Nanobody substitutions against a Mesorhizobium cupin protein

The surface covered by this nanobody combined strands and loops from two separate stretches of its target, a cupin domain-containing protein from an unclassified Mesorhizobium. It offered a mixture of aromatic, aliphatic and charged side chains. All structures and binding effects described here were computed, not measured, and may be mistaken.

Target sequence: MHVAAANGAAGLCIFEQWVGPGSGAPTHAHMVEEVLTVIAGEAEMWVDDRRAVLAAGQSLIIPAHRKHGFRNVASGTLHIHAVLASPIFEASFDGAAEPVRRWTA

Starting nanobody: QLQLQESGPGLVKPSETLSLTCTVSGGSIVSGLYAWGWIRQPPGKGLEWIGHIDLAAFTEYNPSLENRVTISVDTSKNQFSLKLSSVTAADTAVYYCARFKYDSSKKAGLDVRGQGTLVTVSS

The predicted pose of the binder on its target:
């Protein structure tokens, strides 16, 4: 985590992830817009029914409330950079009883 | 009832990568309350936490191992995995996969553990 409510942000959450092969985030939604950028490796990303493979330097804008996810489709570590238009990370996953929340104050 | 089963090679050569899979049955890996991870016990020593991953792919690793550890989750197979690179004889241990539960302090505590699998690092 680089920027969040936990360290004084009022409107943005910024973090990075290092994701092993075959791993990722299953289908979920945020209440806010997200930008996912691949820093290294390759990710399959989807928003609703549409899918694409993104490589290093490519970004995806995920509008608020849209169901989306990603998966590392390569054999190496996937490095992702993310921005959320909210000071905390909150995600509602399909089939999960509780949301995942991170970096509250 | 939830069960965790380790699988993978029991023998790994020095400098290679130790790779284990945990298969979860009797419950779903899809949960916001839990993290999934690994513990090990070297011969004659106590349990050592390796790390864990949550549903959003956020990882936490033991600082002594973090440069060599990757934990991954595959929700479609209800599985998670461990890769530990550049192994030496010091990495010989019984490895357990485990479910961790977050408490009100946002720390994850051991909740459920598998039966363990011995991994020997030897020439």
């Amino acid at each position: 985590m680089h920027v969040a409510a936990a360290n004084g942000a009022a409107g943005l959450c910024i973090f990075e992830q290092w994701v092993g092969p075959g791993s990722g985030a299953p289908t979920h939604a945020h209440m806010v817009e997200e930008v996912l950028t691949v820093i290294a490796g390759e990710a399959e990303m989807w928003v609703d029914d549409r899918r694409a493979v993104l490589a290093a330097g490519q970004s995806l804008i995920i509008p608020a409330h849209r169901k989306h996810g990603f998966r590392n489709v390569a054999s190496g570590t996937l490095h992702i950079h993310a921005v959320l238009a909210s000071p905390i990370f909150e995600a509602s996953f399909d089939g999960a009883a509780e949301p995942v929340r991170r970096w509250t104050a | 009832q939830l069960q965790l089963q380790e699988s993978g090679p029991g023998l790994v050569k020095p400098s290679e990568t130790l790779s284990l899979t945990c298969t979860v049955s009797g419950g779903s890996i899809v949960s916001g309350l839990y993290a999934w991870g690994w513990i090990r016990q070297p011969p004659g020593k106590g349990l050592e936490w390796i790390g864990h991953i949550d549903l959003a792919a956020f990882t936490e690793y033991n600082p002594s191992l973090e440069n060599r550890v990757t934990i991954s989750v595959d929700t479609s197979k209800n599985q998670f995995s461990l890769k530990l690179s550049s192994v030496t004889a010091a990495d010989t241990a019984v490895y357990y996969c485990a479910r961790f539960k977050y408490d009100s302090s946002k720390k994850a505590g051991l909740d459920v553990r598998g039966q363990g699998t011995l991994v020997t690092v030897s020439s």

Residues were numbered sequentially along each chain, without an antibody scheme. Every substitution was made in the binder, and each design was compared with its parent, the best design up to that point.

The first design combined D54N, A56V and E60D in CDR2. The starting nanobody had no reliable pose, so the old residues' contacts were unknown. Together the substitutions were predicted to impair binding. This design could not be placed reliably either, leaving no contacts to explain the loss.

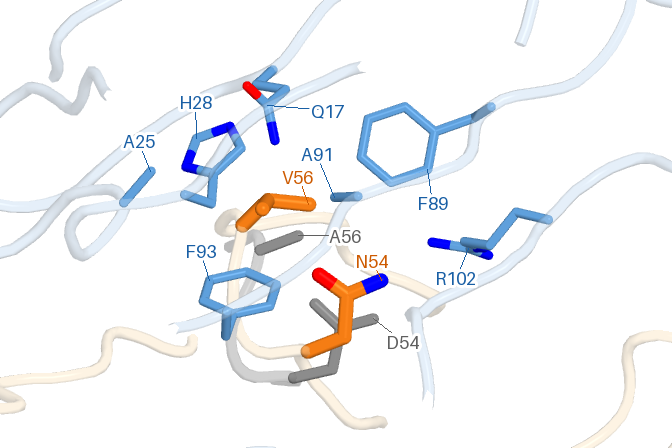
A56V and D54N near target Gln17, Phe89, Phe93 and Arg102, with old side chains gray, new ones orange and target residues blue. The close-ups each come from a single predicted structure, whose polar contacts are dashed; the text counts only contacts that most of the models share.

V30L lengthened a CDR1 valine whose contacts were likewise unknown. The result was a large predicted gain, and this design became the parent. The nanobody now had a defined pose, with Leu30 grazing the target loop from Asp94 to Ala97. The extra reach may have helped seat CDR1, although such light contact hardly explained the size of the gain.

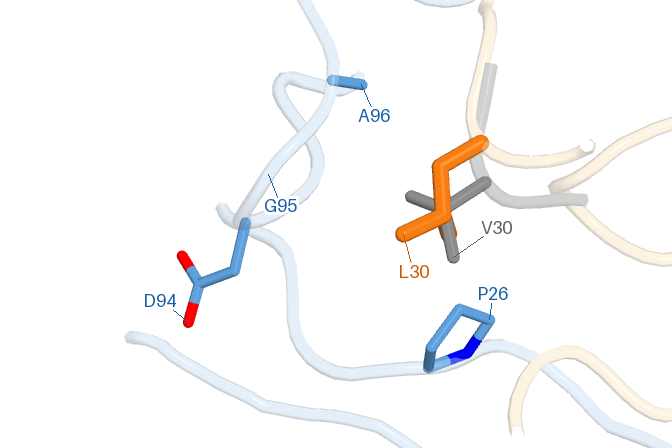
V30L beside target Pro26, Asp94, Gly95 and Ala96.

G32M added a side chain to a CDR1 glycine that had shared a backbone-to-backbone hydrogen bond with target Glu98. The modelled interaction became much weaker. No dependable pose remained, which suggested that the closely paired backbones left no room for methionine.

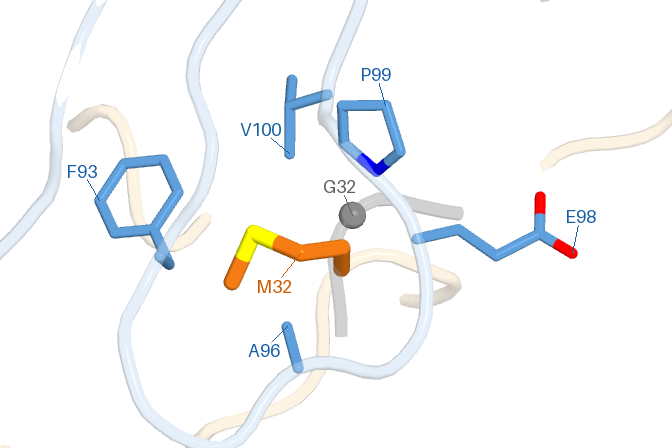
G32M near target Phe93, Glu98, Pro99 and Val100.

K106D reversed the charge of a CDR3 lysine that had made no lasting contact with the target. It was predicted to improve binding and was carried forward. Asp106 lay against target Arg102 and Trp103 and hydrogen-bonded to the tryptophan's backbone. These contacts may have helped, as may the removal of a positive charge near target Arg101 and Arg102.

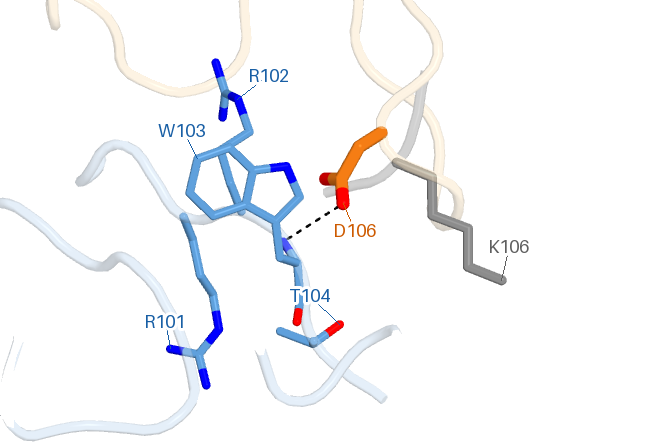
K106D beside target Arg101, Arg102 and Trp103.

G32I put a branched side chain on the glycine bonded to the backbone of target Glu98. A large predicted loss followed. The nanobody could no longer be placed with confidence, probably because isoleucine, like methionine, needed too much space.

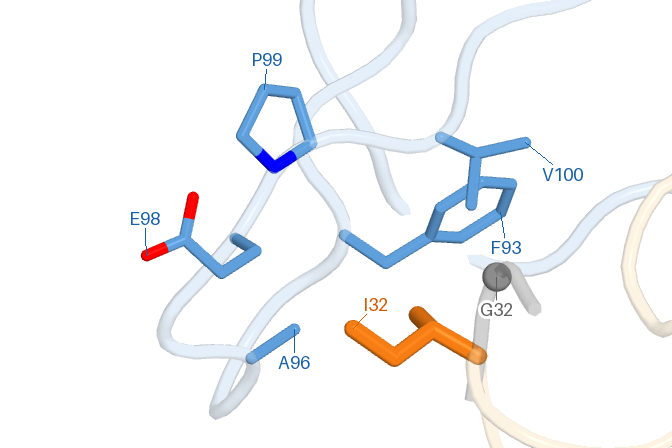
G32I near target Phe93, Glu98 and Val100.

L33Y replaced a CDR1 leucine that had rested against target Glu98. Predicted binding was essentially unchanged, and the parent was kept. Tyr33 reached target Val100 and hydrogen-bonded to target Arg102 while lying against it, and binder Asp106 exchanged its packing on that arginine for a salt bridge. However, binder Gly32 lost its backbone bond to target Glu98, so gains and losses may have cancelled.

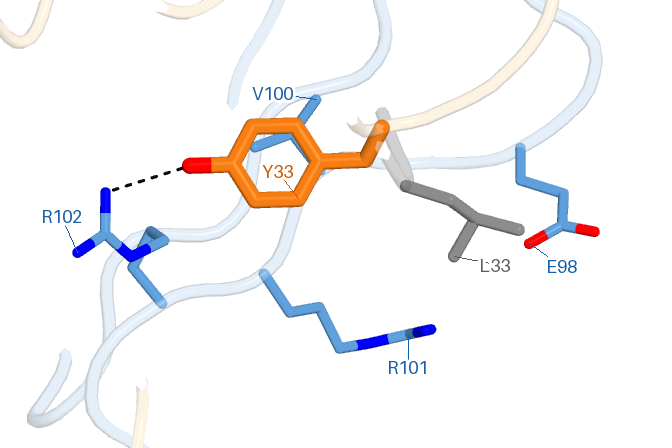
L33Y beside target Glu98, Val100 and Arg102.

The next design combined I29M, L55I and D106N. In the parent, Ile29 had no stable target contact, Leu55 touched target Pro26 and Phe93, and Asp106 touched target Arg102 and Trp103. The modelled interaction grew stronger, and all three substitutions passed into the new parent. Met29 still had no stable contact, Ile55 sat against target Phe93 and Val100, and Asn106 only brushed target Arg101 to Trp103. Isoleucine may have fitted the hydrophobic patch better, but no substitution could be credited alone. A negative charge at binder position 106 appeared dispensable.

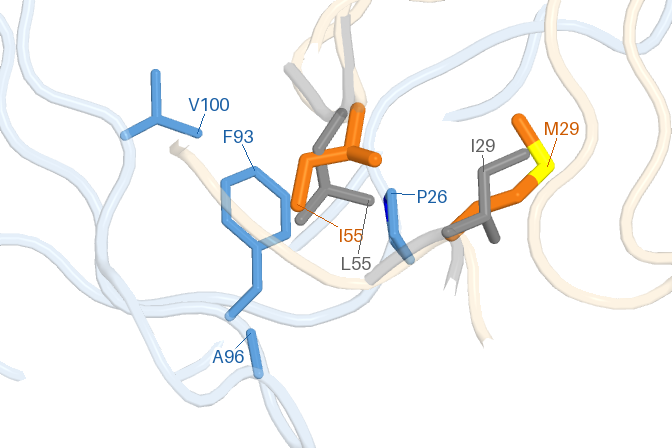
L55I and I29M with target Pro26, Phe93, Ala96 and Val100.

L30Y, I53T and D54H were made together. Leu30 had lain against target Gly95 and Ala96, Ile53 had grazed target Ser23, and Asp54 had formed a salt bridge with target Arg102. The combination was predicted to impair binding severely, and it gave no trustworthy pose. Loss of the salt bridge and a bulky ring beside the loop were both plausible causes, but the three effects could not be separated.

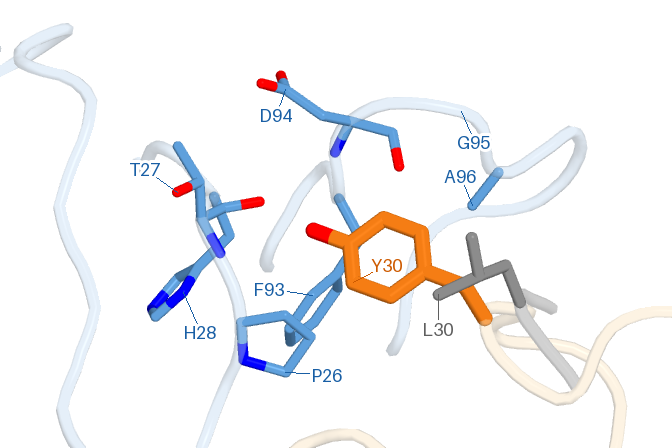
L30Y, laid onto the parent's pose, near target Pro26, Asp94, Gly95 and Ala96.

I55R introduced a charge where isoleucine had touched target Phe93 and Val100. The predicted loss was large. With no reliable pose to inspect, the likeliest reading was that a long, charged side chain did not suit this nonpolar patch.

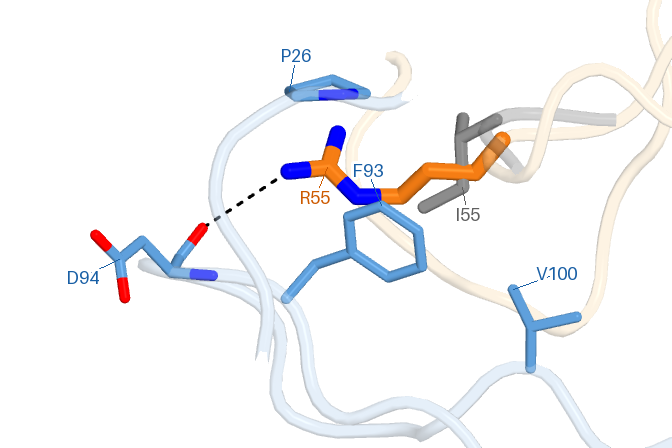
I55R near target Pro26, Phe93 and Val100.

A56I enlarged a CDR2 alanine that had nestled against target Phe89 and Phe93 while its backbone hydrogen-bonded to target Gln17. The modelled interaction weakened sharply. Yet Ile56 kept those contacts and added target Ala25 and His28, so the contacts alone did not explain the result. Crowding in a space suited to a methyl group was one possibility: touching more residues need not mean fitting better.

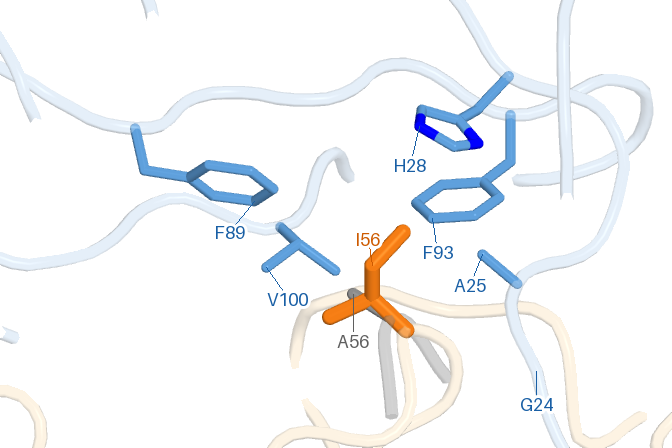
A56I among target Ala25, His28, Phe89 and Phe93.

L33V shortened the leucine that rested on target Glu98. It made no appreciable difference to predicted binding, and leucine stayed. Val33 still touched that glutamate, although binder Ala57 lost contact with target Val19. Together with the tyrosine result, this suggested a position tolerant of different sizes.

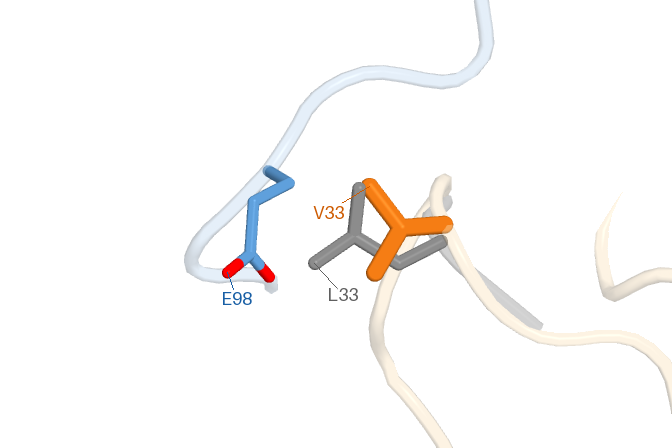
L33V beside target Glu98.

L30N placed an amide where leucine had covered target Gly95 and Ala96. This was predicted to impair binding. Asn30 hydrogen-bonded to the backbone of target Asp94 and Gly95 and still touched Ala96. Polar groups must give up bonds to water on entering an interface, and the new bonds may not have repaid that cost.

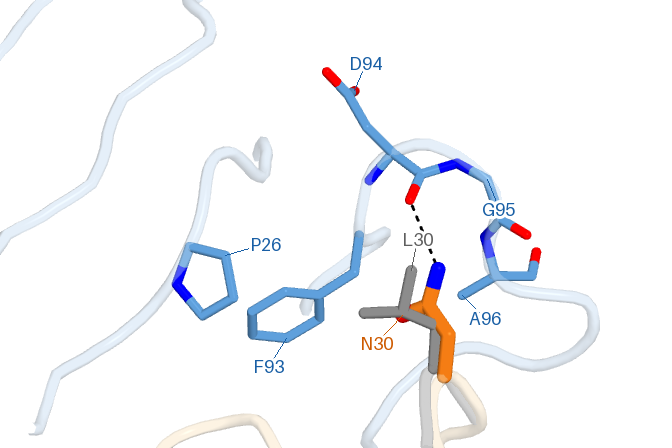
L30N beside target Asp94, Gly95 and Ala96.

Another design joined G32M, L33F and F58I. Binder Gly32 and Leu33 had both contacted target Glu98, while binder Phe58 had sat among target Phe15, Gln17, Phe89, Arg102 and Trp103. The modelled interaction became far weaker, and no convincing pose emerged. G32M alone had done likewise in an earlier parent, so the cost of removing the Phe58 ring remained unknown.

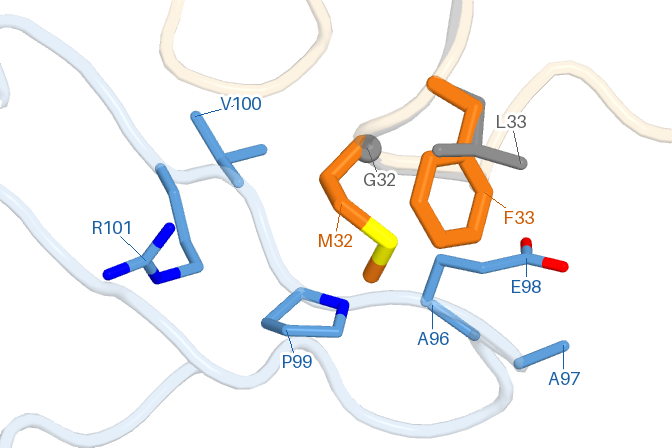
G32M and L33F, laid onto the parent's pose, near target Glu98, Pro99 and Val100.

G32L exchanged the glycine paired with target Glu98 for leucine. It brought a large predicted loss and left the pose uncertain. Leucine branches farther from the backbone than isoleucine does, but apparently that did not relieve the crowding.

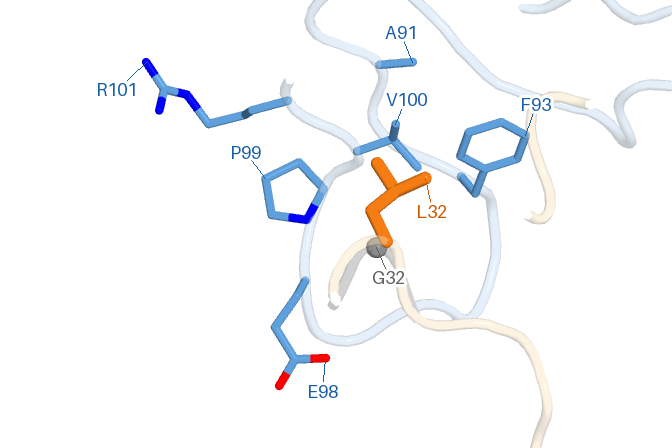
G32L, laid onto the parent's pose, near target Phe93, Glu98 and Val100.

T59S removed a methyl group from a CDR2 threonine in light contact with target Trp18. The modelled interaction got weaker. Ser59 still brushed the tryptophan, and binder Ala56 gained contact with target Val100, so the contacts offered no clear cause. Threonine's branching may have helped to steady the local backbone.

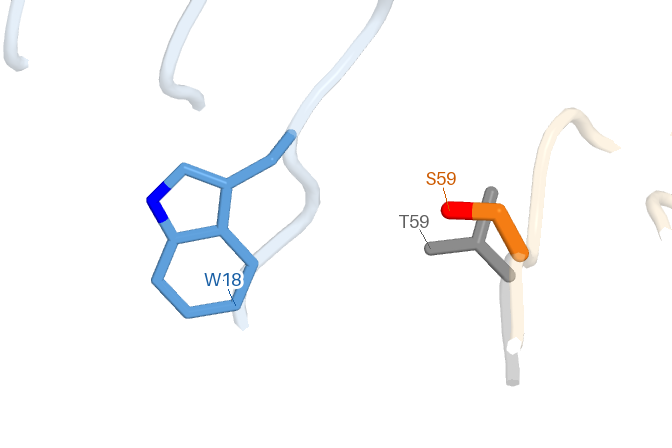
T59S beside target Trp18.

G32A added just a methyl group to the glycine that hydrogen-bonded to target Glu98. It was predicted to impair binding greatly. Ala32 pressed against target Glu98 and Val100 without the backbone bond. Binder Ser31 lost its hydrogen bond to target Glu98, binder Leu33 lost its contact with the same residue, and binder Leu30 left target Ala96. Even a methyl group seemed enough to unseat CDR1.

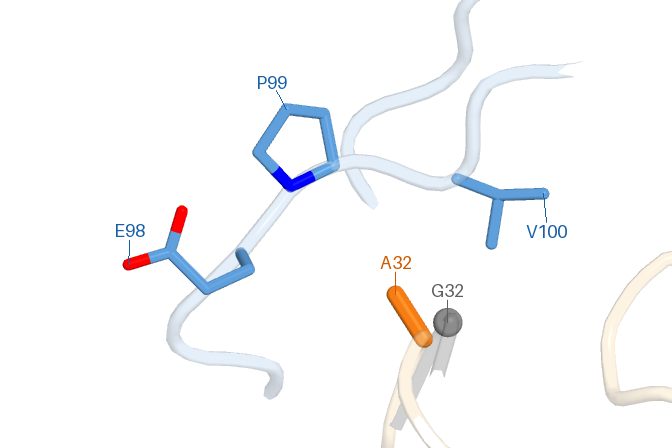
G32A beside target Glu98, Pro99 and Val100.

G32A was also combined with F100Y and N106G. In the parent, Gly32 bonded to target Glu98, the binder's Phe100 had no persistent target contact, and Asn106 skimmed target Arg101 to Trp103. The outcome was a large predicted loss. Ala32 touched target Val100, while neither Tyr100 nor Gly106 held a contact. Binder Ile55 parted from target Val100, and binder Ala57 from target Val19. Given its effect alone, G32A probably sufficed to explain the loss.

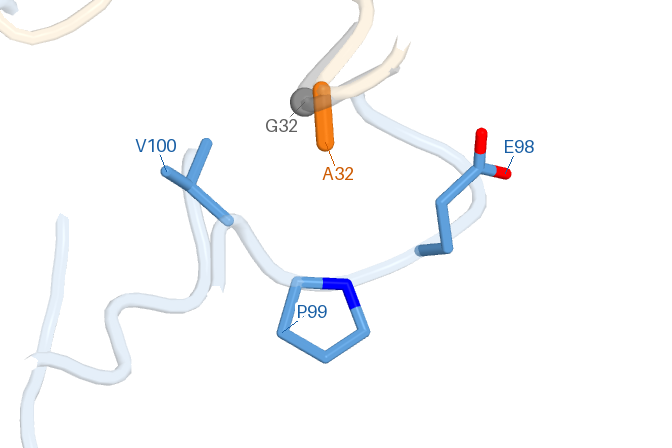
G32A in the combined design, with target Glu98, Pro99 and Val100.

The best design overall therefore carried I29M, V30L, L55I and K106N, the last reached by way of aspartate. It had a confidently modelled interface and a large predicted gain over the start.

Final nanobody: QLQLQESGPGLVKPSETLSLTCTVSGGSMLSGLYAWGWIRQPPGKGLEWIGHIDIAAFTEYNPSLENRVTISVDTSKNQFSLKLSSVTAADTAVYYCARFKYDSSNKAGLDVRGQGTLVTVSS

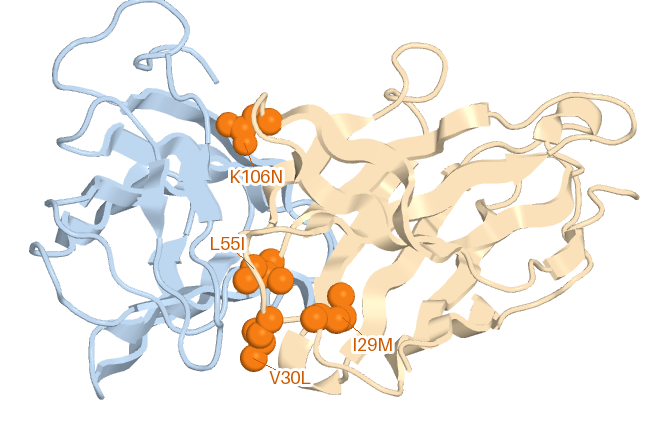
The final complex, with the target pale blue, the binder pale orange and side chains that differ from the start as orange spheres.

The predictions favored a binder that laid CDR1 closely along the target loop around Glu98. At binder position 30, leucine was preferred to shorter valine or polar asparagine. Binder Ser31 supplied a hydrogen bond to target Glu98, and position 32 needed glycine, since every replacement tried brought a large predicted loss. Position 33 accepted leucine, valine or tyrosine about equally.

In CDR2, the favored binder had acidic Asp54 facing target Arg102, hydrophobic Ile55 on target Phe93 and Val100, and small Ala56 and Ala57 with their backbones bonded to target Gln17. Its Phe58 lay in a largely aromatic patch, and threonine was preferred to serine at 59. Elsewhere, binder Tyr102 rested on target Arg102, and the backbone of framework Val73 bonded to target Ser23. The roles of binder positions 31, 54, 57, 58, 73 and 102 were inferred from modelled contacts, as none was changed alone. The predictions argued against lysine at binder position 106 and, more strongly, against arginine at 55, added bulk at 56 and any side chain at 32.